The target was the N-terminal domain-containing bifunctional DNA primase/polymerase protein of Streptomyces, and the chain used may represent just one of its domains.

Target sequence: MLLPVGRSFDVLEVAEYAGGHALVRLERMGLPLGPVAVTPHGRAQFFVAPGAAAELPELLYRMGWDDADLDLRCLGPGDHITAPPSDLGGLGPVRWLRPPTLDTAGRPPHARLVLGTLAYLSHRAGA

The site combined nonpolar strand residues with loops bearing both nonpolar and charged side chains. A 63-residue minibinder lay against it, mainly through three strands.

Starting binder sequence: MSEVLREIKKALNGEEIRSVNEAPDTLRENEAALFAVETESGREYLVVVIREDGRLIGRAKEQ

Here is the predicted structure of the unmutated complex.
């Protein structure tokens, strides 16, 4: 059961541990946030405004992350994600860490609002 | 028809559904779900359904 990526949202994907810590920090900062899903394979998936996948290299460069080997990727047009609460290959359900709201599901925030926190925490997790 | 599917149809203002990802029969309080819906006219929507204060509420956005 699949949602197309690249239409209403792109997806920034990081390790679940890094994503969980990032979400706590971002919420404490009062930043606008979209839905966040977690997969049974230990991935956190942050919904962001469409176009982020194409912009990601430039955004990382501008933030000073161009030399880092980050466990971070962006899903964009042509990709799909499994919608919660769907089972992912018998390993268990995909679930919401931060559920969609009436206002955020189709209009998630721009990647630039969350990417720095995600990159920093993904870098620390890899160290 | 499940109450969630009924709410999806309501959010689409009576447009006829060609396809939708599998919907649960219901949602618990404060639970939410997202759906990719294609209508018979070929329009595509992202639909959110939430349970809030005992009621299901849905909203659709064309993709």
């Amino acid at each position: 059961m699949l949602l197309p990526v690249g239409r209403s949202f792109d997806v920034l994907e990081v390790a679940e541990y890094a994503g969980g810590h990032a979400l706590v920090r971002l919420e404490r900062m009062g930043l606008p946030l979209g839905p966040v899903a977690v997969t049974p394979h230990g991935r956190a998936q942050f919904f962001v405004a469409p176009g982020a996948a194409a912009e990601l290299p430039e955004l990382l460069y501008r933030m000073g992350w161009d030399d880092a080997d980050l466990d971070l990727r962006c899903l964009g047009p042509g990709d799909h994600i499994t919608a919660p609460p769907s089972d992912l290959g018998g390993l268990g359900p995909v679930r919401w860490l931060r559920p969609p709201t009436l206002d955020t599901a189709g209009r998630p925030p721009h990647a630039r609002l969350v990417l720095g926190t995600l990159a920093y925490l993904s870098h620390r997790a890899g160290a | 028809m499940s109450e969630v599917l009924r709410e999806i149809k309501k959010a689409l203002n009576g447009e006829e559904i060609r396809s939708v990802n599998e919907a649960p029969d219901t949602l618990r309080e404060n639970e939410a779900a997202l759906f990719a819906v294609e209508t018979e006219s070929g329009r595509e929507y992202l639909v959110v359904v939430i349970r809030e204060d005992g009621r299901l509420i849905g909203r659709a956005k064309e993709q």

All effects described here derive from structures predicted by computation and judged at the interface, with nothing measured. Each trial altered the baseline, the best binder up to that point, and substitutions were discarded unless stated otherwise.

Trial 1 made F35I+Q63D. Binder F35 grazed target L3, while the terminal Q63 hydrogen-bonded to target S8 and, through its own backbone, to R7. The pair ranked lower than the baseline. D63 bonded to S8 but lost the bond to R7, and binder N21 left target M1. Either loss may have contributed.

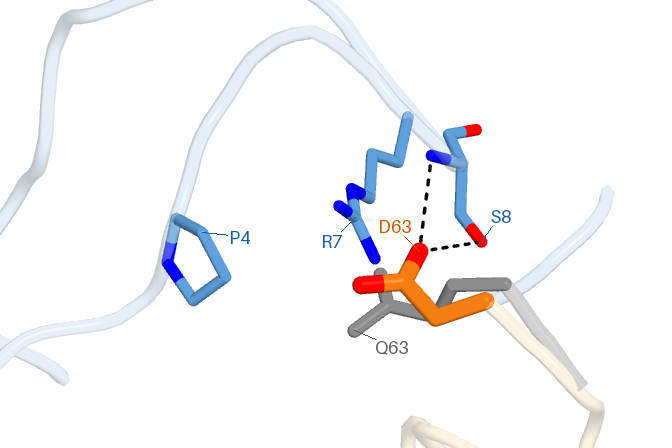
Q63D is shown beside target P4, R7 and S8, with the old side chain gray, the new one orange and target residues blue. Throughout, dashed lines are the polar contacts of just the one model drawn; the text follows the consensus of the predictions, so the two can differ.

In trial 2, F35A+E44R changed the same phenylalanine and a third-strand glutamate that formed a salt bridge with target R7. The variant came out far behind in the prediction, with no reliable placement on the target. Setting a positive charge opposite R7 plausibly turned attraction into repulsion.

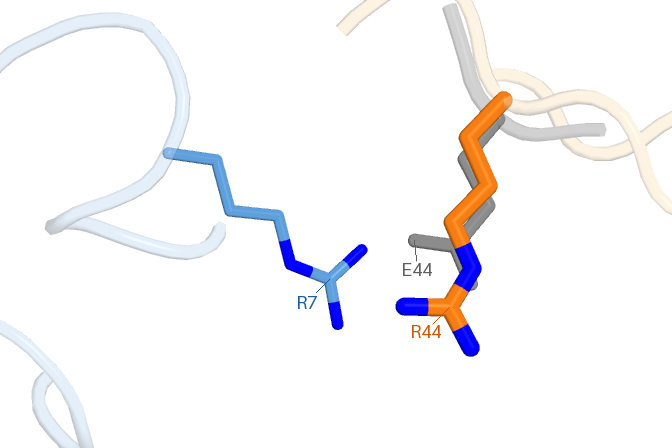
E44R is shown with target R7.

Trial 3, E44Y+R59L, replaced that glutamate along with R59 on the fourth strand, which lay against target L102, hydrogen-bonded to its backbone and paired with target D103. It ranked far lower. The binding arrangement was uncertain, perhaps because neither neutral replacement could form a salt bridge.

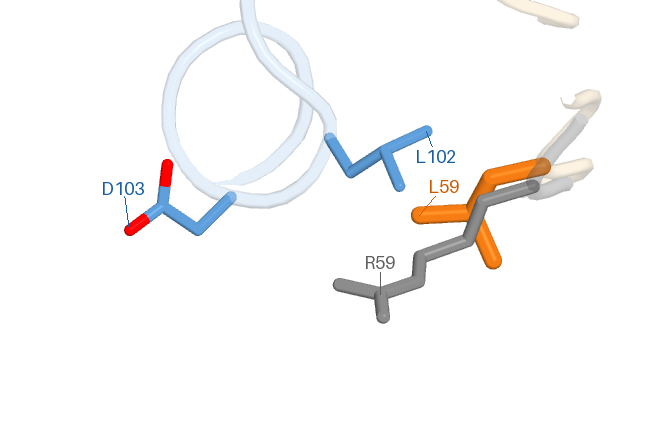
R59L is shown with target L102 and D103.

Trial 4 combined L34I+E44Q+L46W. On the second strand, binder L34 nestled among target L3, F47, W96 and P100; on the third, E44 met target R7 and L46 met F9. The result fell far behind the baseline, and no dependable complex emerged. Altered branching, lost charge and added bulk were all possible causes.

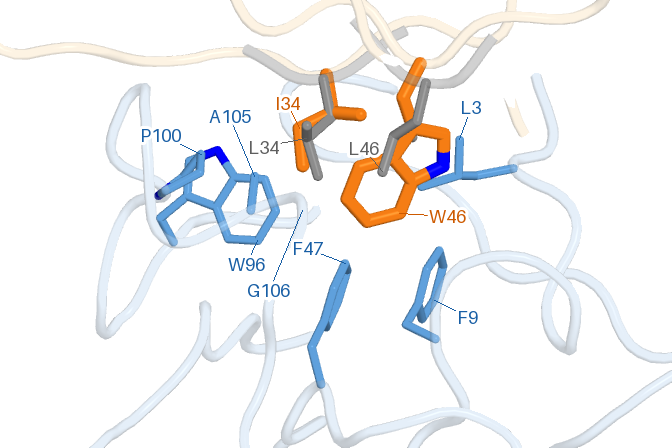
L34I and L46W are shown among target L3, F9, F47, W96 and P100.

Trial 5 introduced A36N+T39V on the second strand, where A36 brushed target L2, L3 and P4 and T39 had no consistent partner. This design came out ahead in the prediction and became the baseline. N36 rested against P4, while V39 made no lasting contact. Asparagine's longer reach may have helped, as may valine's preference for strands.

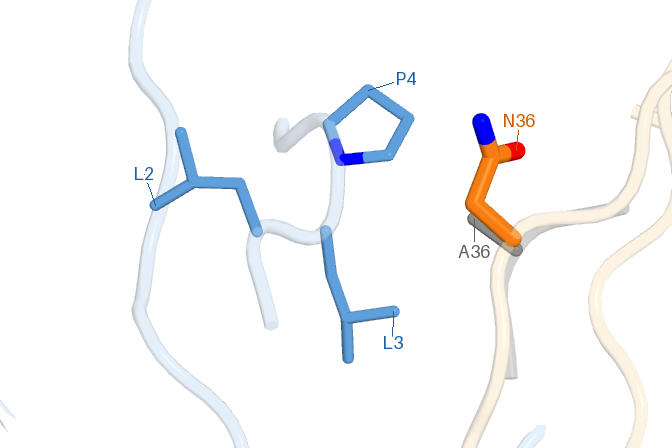
A36N is shown with target L2, L3 and P4.

In trial 6, L34V+E44F+R59F replaced the leucine in the target's nonpolar pocket and the partners of target R7 and D103. It ranked far lower and could not be placed with confidence. Valine probably underfilled the pocket, and the phenylalanines offered no complementary charge.

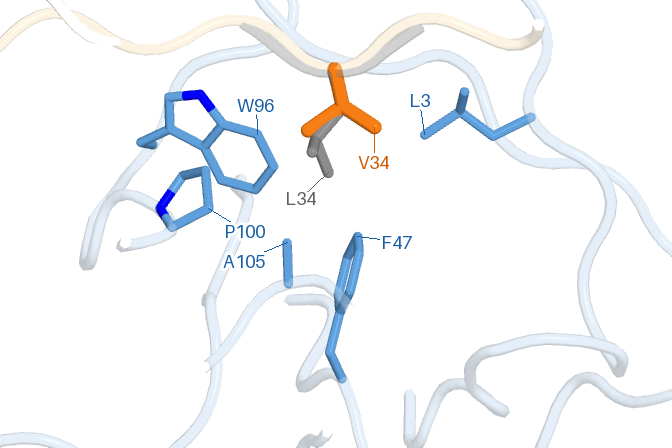
L34V, overlaid on the earlier design's pose, is shown with target L3, F47, W96 and P100.

Trial 7, A23P+Q63F, involved two loop residues: A23 had no regular target contact, and Q63 touched target R7 and hydrogen-bonded to S8. The variant came out behind. F63 lay against target P4, R7 and S8 without that hydrogen bond, and binder K61 lost its bond to the backbone of target G106. The added packing apparently did not compensate.

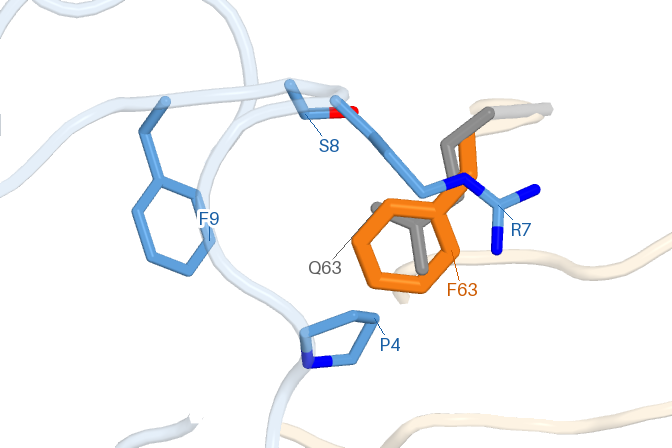
Q63F is shown with target P4, R7, S8 and F9.

Trial 8 made E15R+K61W. The loop residue E15 had no stable contact with the target, whereas K61 on the fourth strand touched and hydrogen-bonded to target G106. The design ranked higher, and both substitutions were carried forward. W61 spread over target L102, A105 and G106, while binder L46 gained packing against target L3, and Q63 against S8. The broad indole ring was a likely contributor, although R15, still without a partner, was not tested separately.

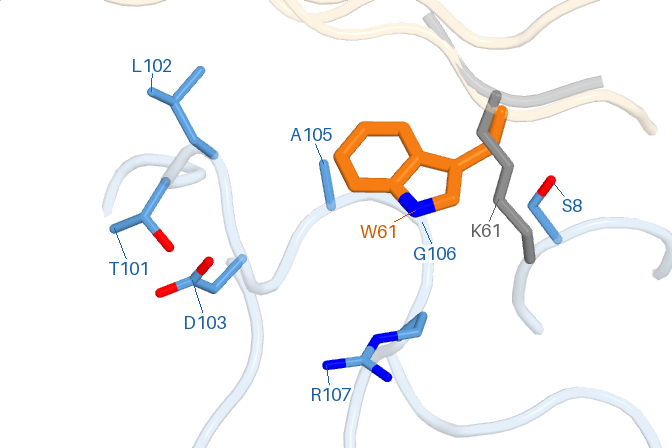
K61W is shown with target L102, A105, G106 and their neighbors.

Trial 9, L46K+R59A+Q63Y, altered the binder's contacts with target L3 and F9, L102 and D103, and R7 and S8, respectively. It came out far behind in the prediction, leaving the pose unresolved. A charge against nonpolar surface and the removal of arginine's bonds could each have been costly.

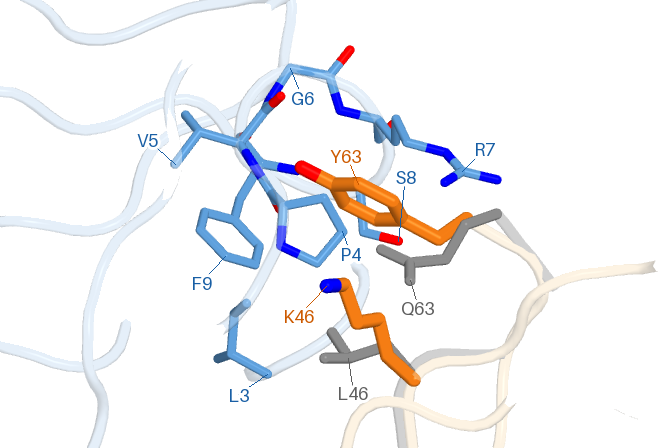
Q63Y and L46K, overlaid on the earlier design's pose, are shown along target L3 through F9.

In trial 10, N21Q+E44K changed a loop asparagine that touched target M1 and bonded to the L2 backbone, together with the partner of target R7. The pair ranked far lower and gave no trustworthy pose. As in trial 2, charge reversal opposite R7 was a likely cause.

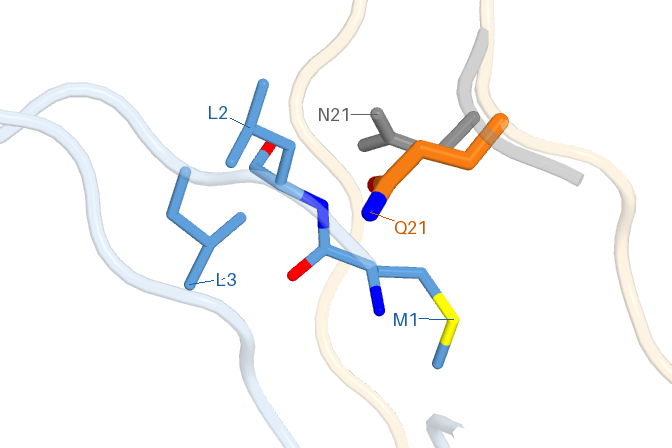
N21Q, overlaid on the earlier design's pose, is shown with target M1, L2 and L3.

Trial 11, N21G+L34M, replaced the same asparagine and the pocket leucine. It came out about level with the baseline. M34 kept all of leucine's partners, G21 only skimmed target M1, and binder R59 lost its salt bridge to target D103. Flexible, nonpolar methionine seemed able to adapt to the pocket, but the baseline stood.

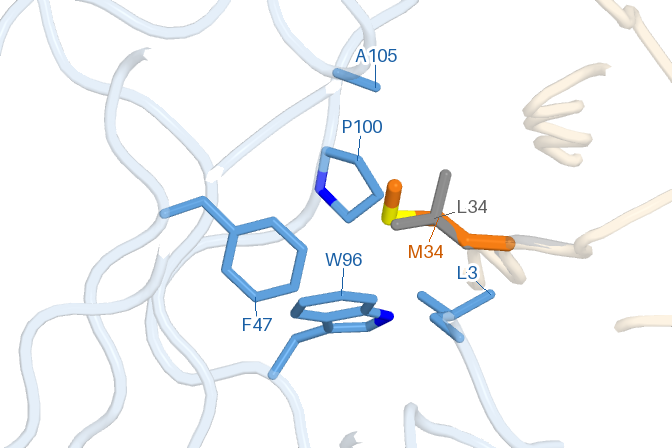
L34M is shown with target L3, F47, W96 and P100.

Trial 12 applied L34F+R59H+Q63I to the pocket leucine and the residues bonding to target D103 and S8. The design ranked far lower, with no convincing placement. The phenyl ring may have crowded the pocket, while histidine lacked arginine's reach and isoleucine's side chain could not hydrogen-bond.

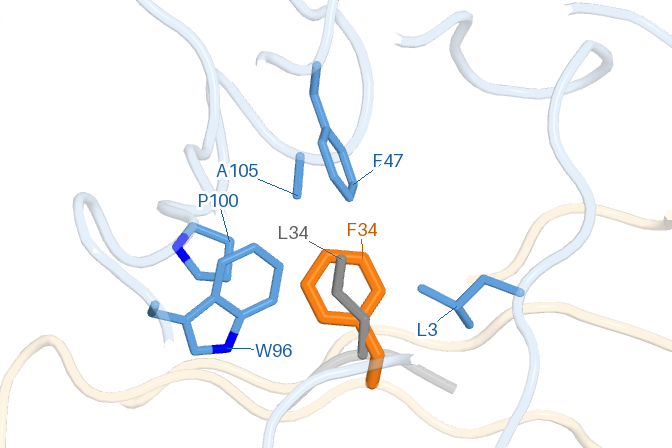
L34F is shown with target L3, F47, W96 and P100.

In trial 13, N21F+L34V+F35W changed the pocket leucine and two residues that both rested on target M1 in this baseline. The prediction put it far behind and yielded no settled complex. Valine may again have been too small, though two larger aromatic side chains complicated that reading.

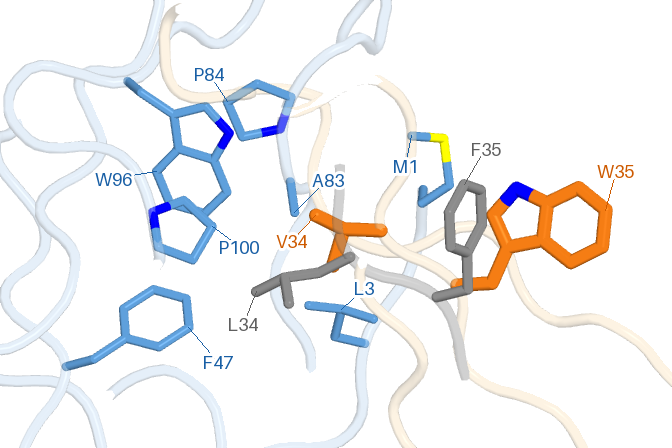
L34V and F35W, overlaid on the earlier design's pose, are shown with target M1, L3, F47, P84 and W96.

Trial 14 made A33K+F35A+Q63H. Binder A33, on the second strand, lightly touched target M1, P84 and P85; F35 lay on M1, and Q63 on R7 and S8. The variant ranked far lower. K33 only grazed the prolines, A35 lost M1, H63 kept the bond to S8 but packed less, and binder L46 lost target L3. Thinner packing overall was the probable cost.

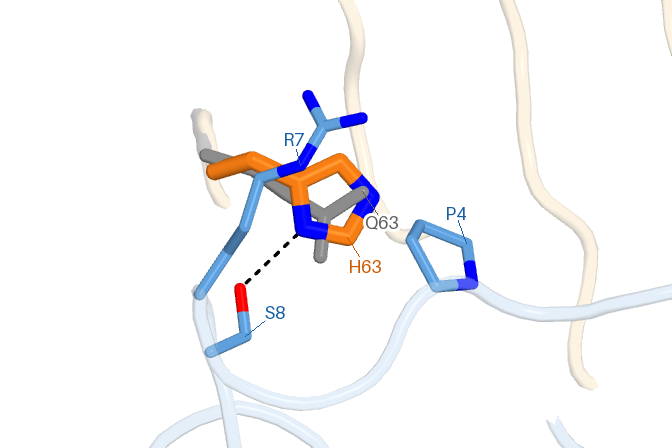
Q63H is shown with target P4, R7 and S8.

Trial 15, E22L+L34Y, replaced the pocket leucine and a loop glutamate that scarcely reached target M1. It came out far behind. Y34 added contacts with target F9 and A105, including a hydrogen bond to the A105 backbone. However, binder L46 lost target L3, V48 lost L102, and R59 lost its salt bridge, suggesting that the larger ring gained contacts at its neighbors' expense.

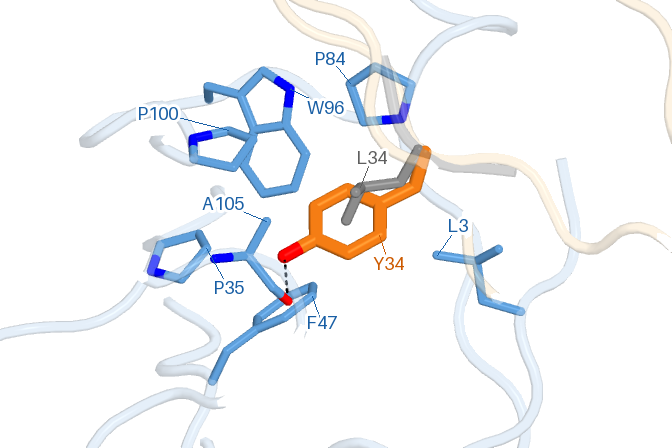
L34Y is shown with target L3, F47, W96, P100 and A105.

In trial 16, L34F+R59S changed the pocket leucine and the arginine engaging target L102 and D103. This pair ranked far lower, and its position on the target was uncertain. Pocket crowding and serine's short reach were both plausible reasons.

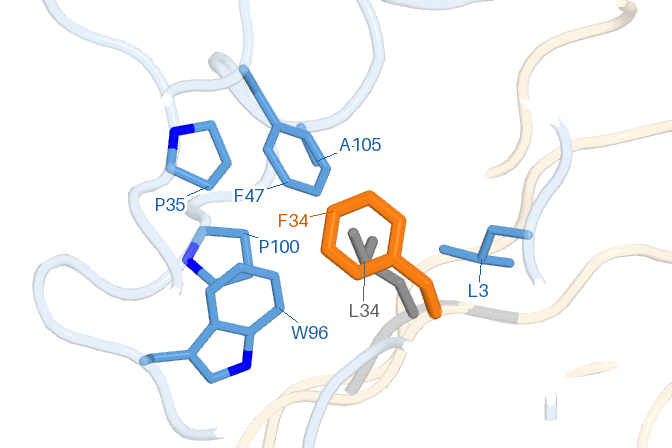
L34F is shown among target L3, P35, F47, W96, P100 and A105.

Trial 17, A33G+Q63D, altered the alanine near target M1, P84 and P85 and the glutamine against R7 and S8. It came out behind in the prediction. D63 hydrogen-bonded to S8, binder L34 gained a backbone bond to target P84, and binder F35 reached P85. These contacts did not readily explain the decline.

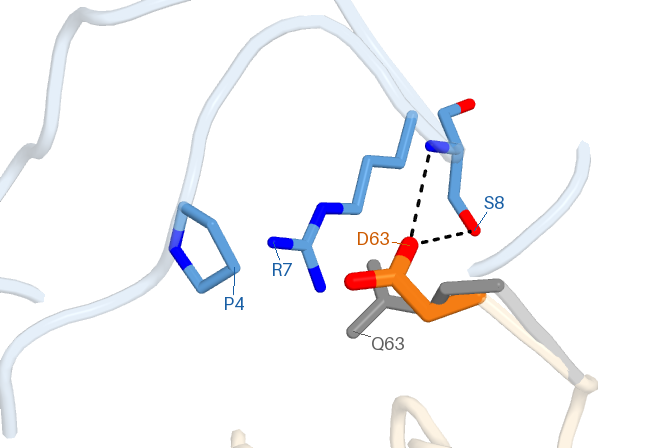
Q63D is shown with target P4, R7 and S8.

Trial 18 combined A33I+I50L+I57L, changing that same alanine and two isoleucines, on the third and fourth strands, that touched target L102. The design ranked higher and became the baseline. I33 packed against target M1 and P85, both leucines kept L102, and L50 also reached target T101. Fuller nonpolar coverage probably helped, though no single substitution could be credited.

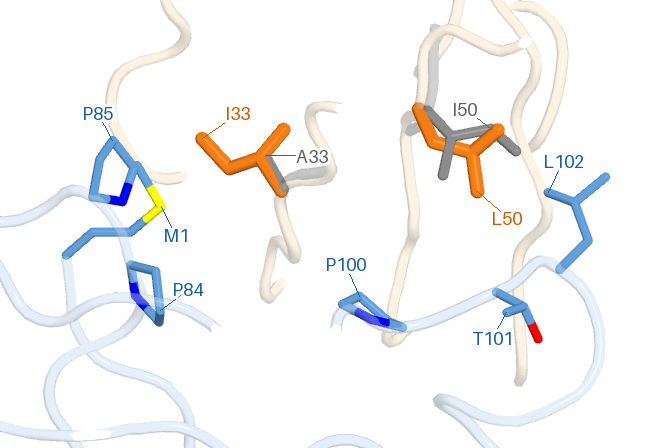
A33I and I50L are shown with target M1, P84, P85, P100, T101 and L102.

This design, carrying E15R+A33I+A36N+T39V+I50L+I57L+K61W, was the best overall. It ranked far higher than the starting binder, and its interface was predicted with confidence.

Final binder sequence: MSEVLREIKKALNGREIRSVNEAPDTLRENEAILFNVEVESGREYLVVVLREDGRLLGRAWEQ

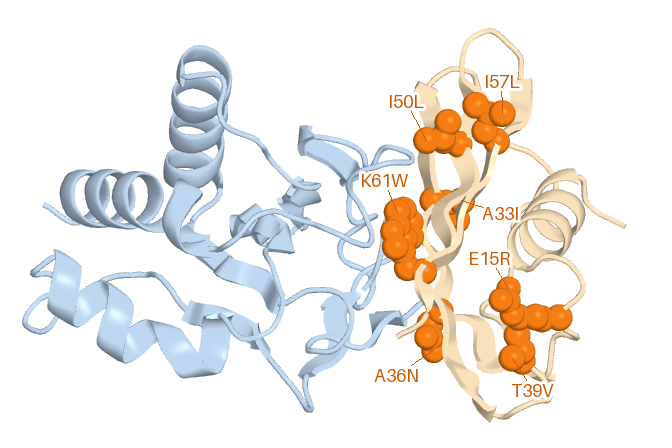
The whole final complex is shown with the target pale blue, the binder pale orange and side chains that differ from the start as orange spheres.

Against this target, the predictions favored a nonpolar strand face flanked by complementary charges. Binder position 34 suited leucine, or apparently methionine, in the pocket of target L3, F47, W96 and P100. Binder L46 covered target L3 and F9, while aliphatic residues at 48, 50 and 57 and tryptophan at 61 gathered around target L102. Isoleucine at 33, phenylalanine at 35 and asparagine at 36 extended the face toward target M1, P4 and P85. The favored polar residues were glutamate at 44 for target R7, arginine at 59 for the L102 backbone and D103, and glutamine at 63 for S8.

The predictions disfavored designs with aromatic or beta-branched residues at 34, lysine or tryptophan at 46, lysine or glycine at 33, or any tested replacement of F35, E44, R59 or Q63. Because substitutions always came in combination, each of these preferences remained an inference.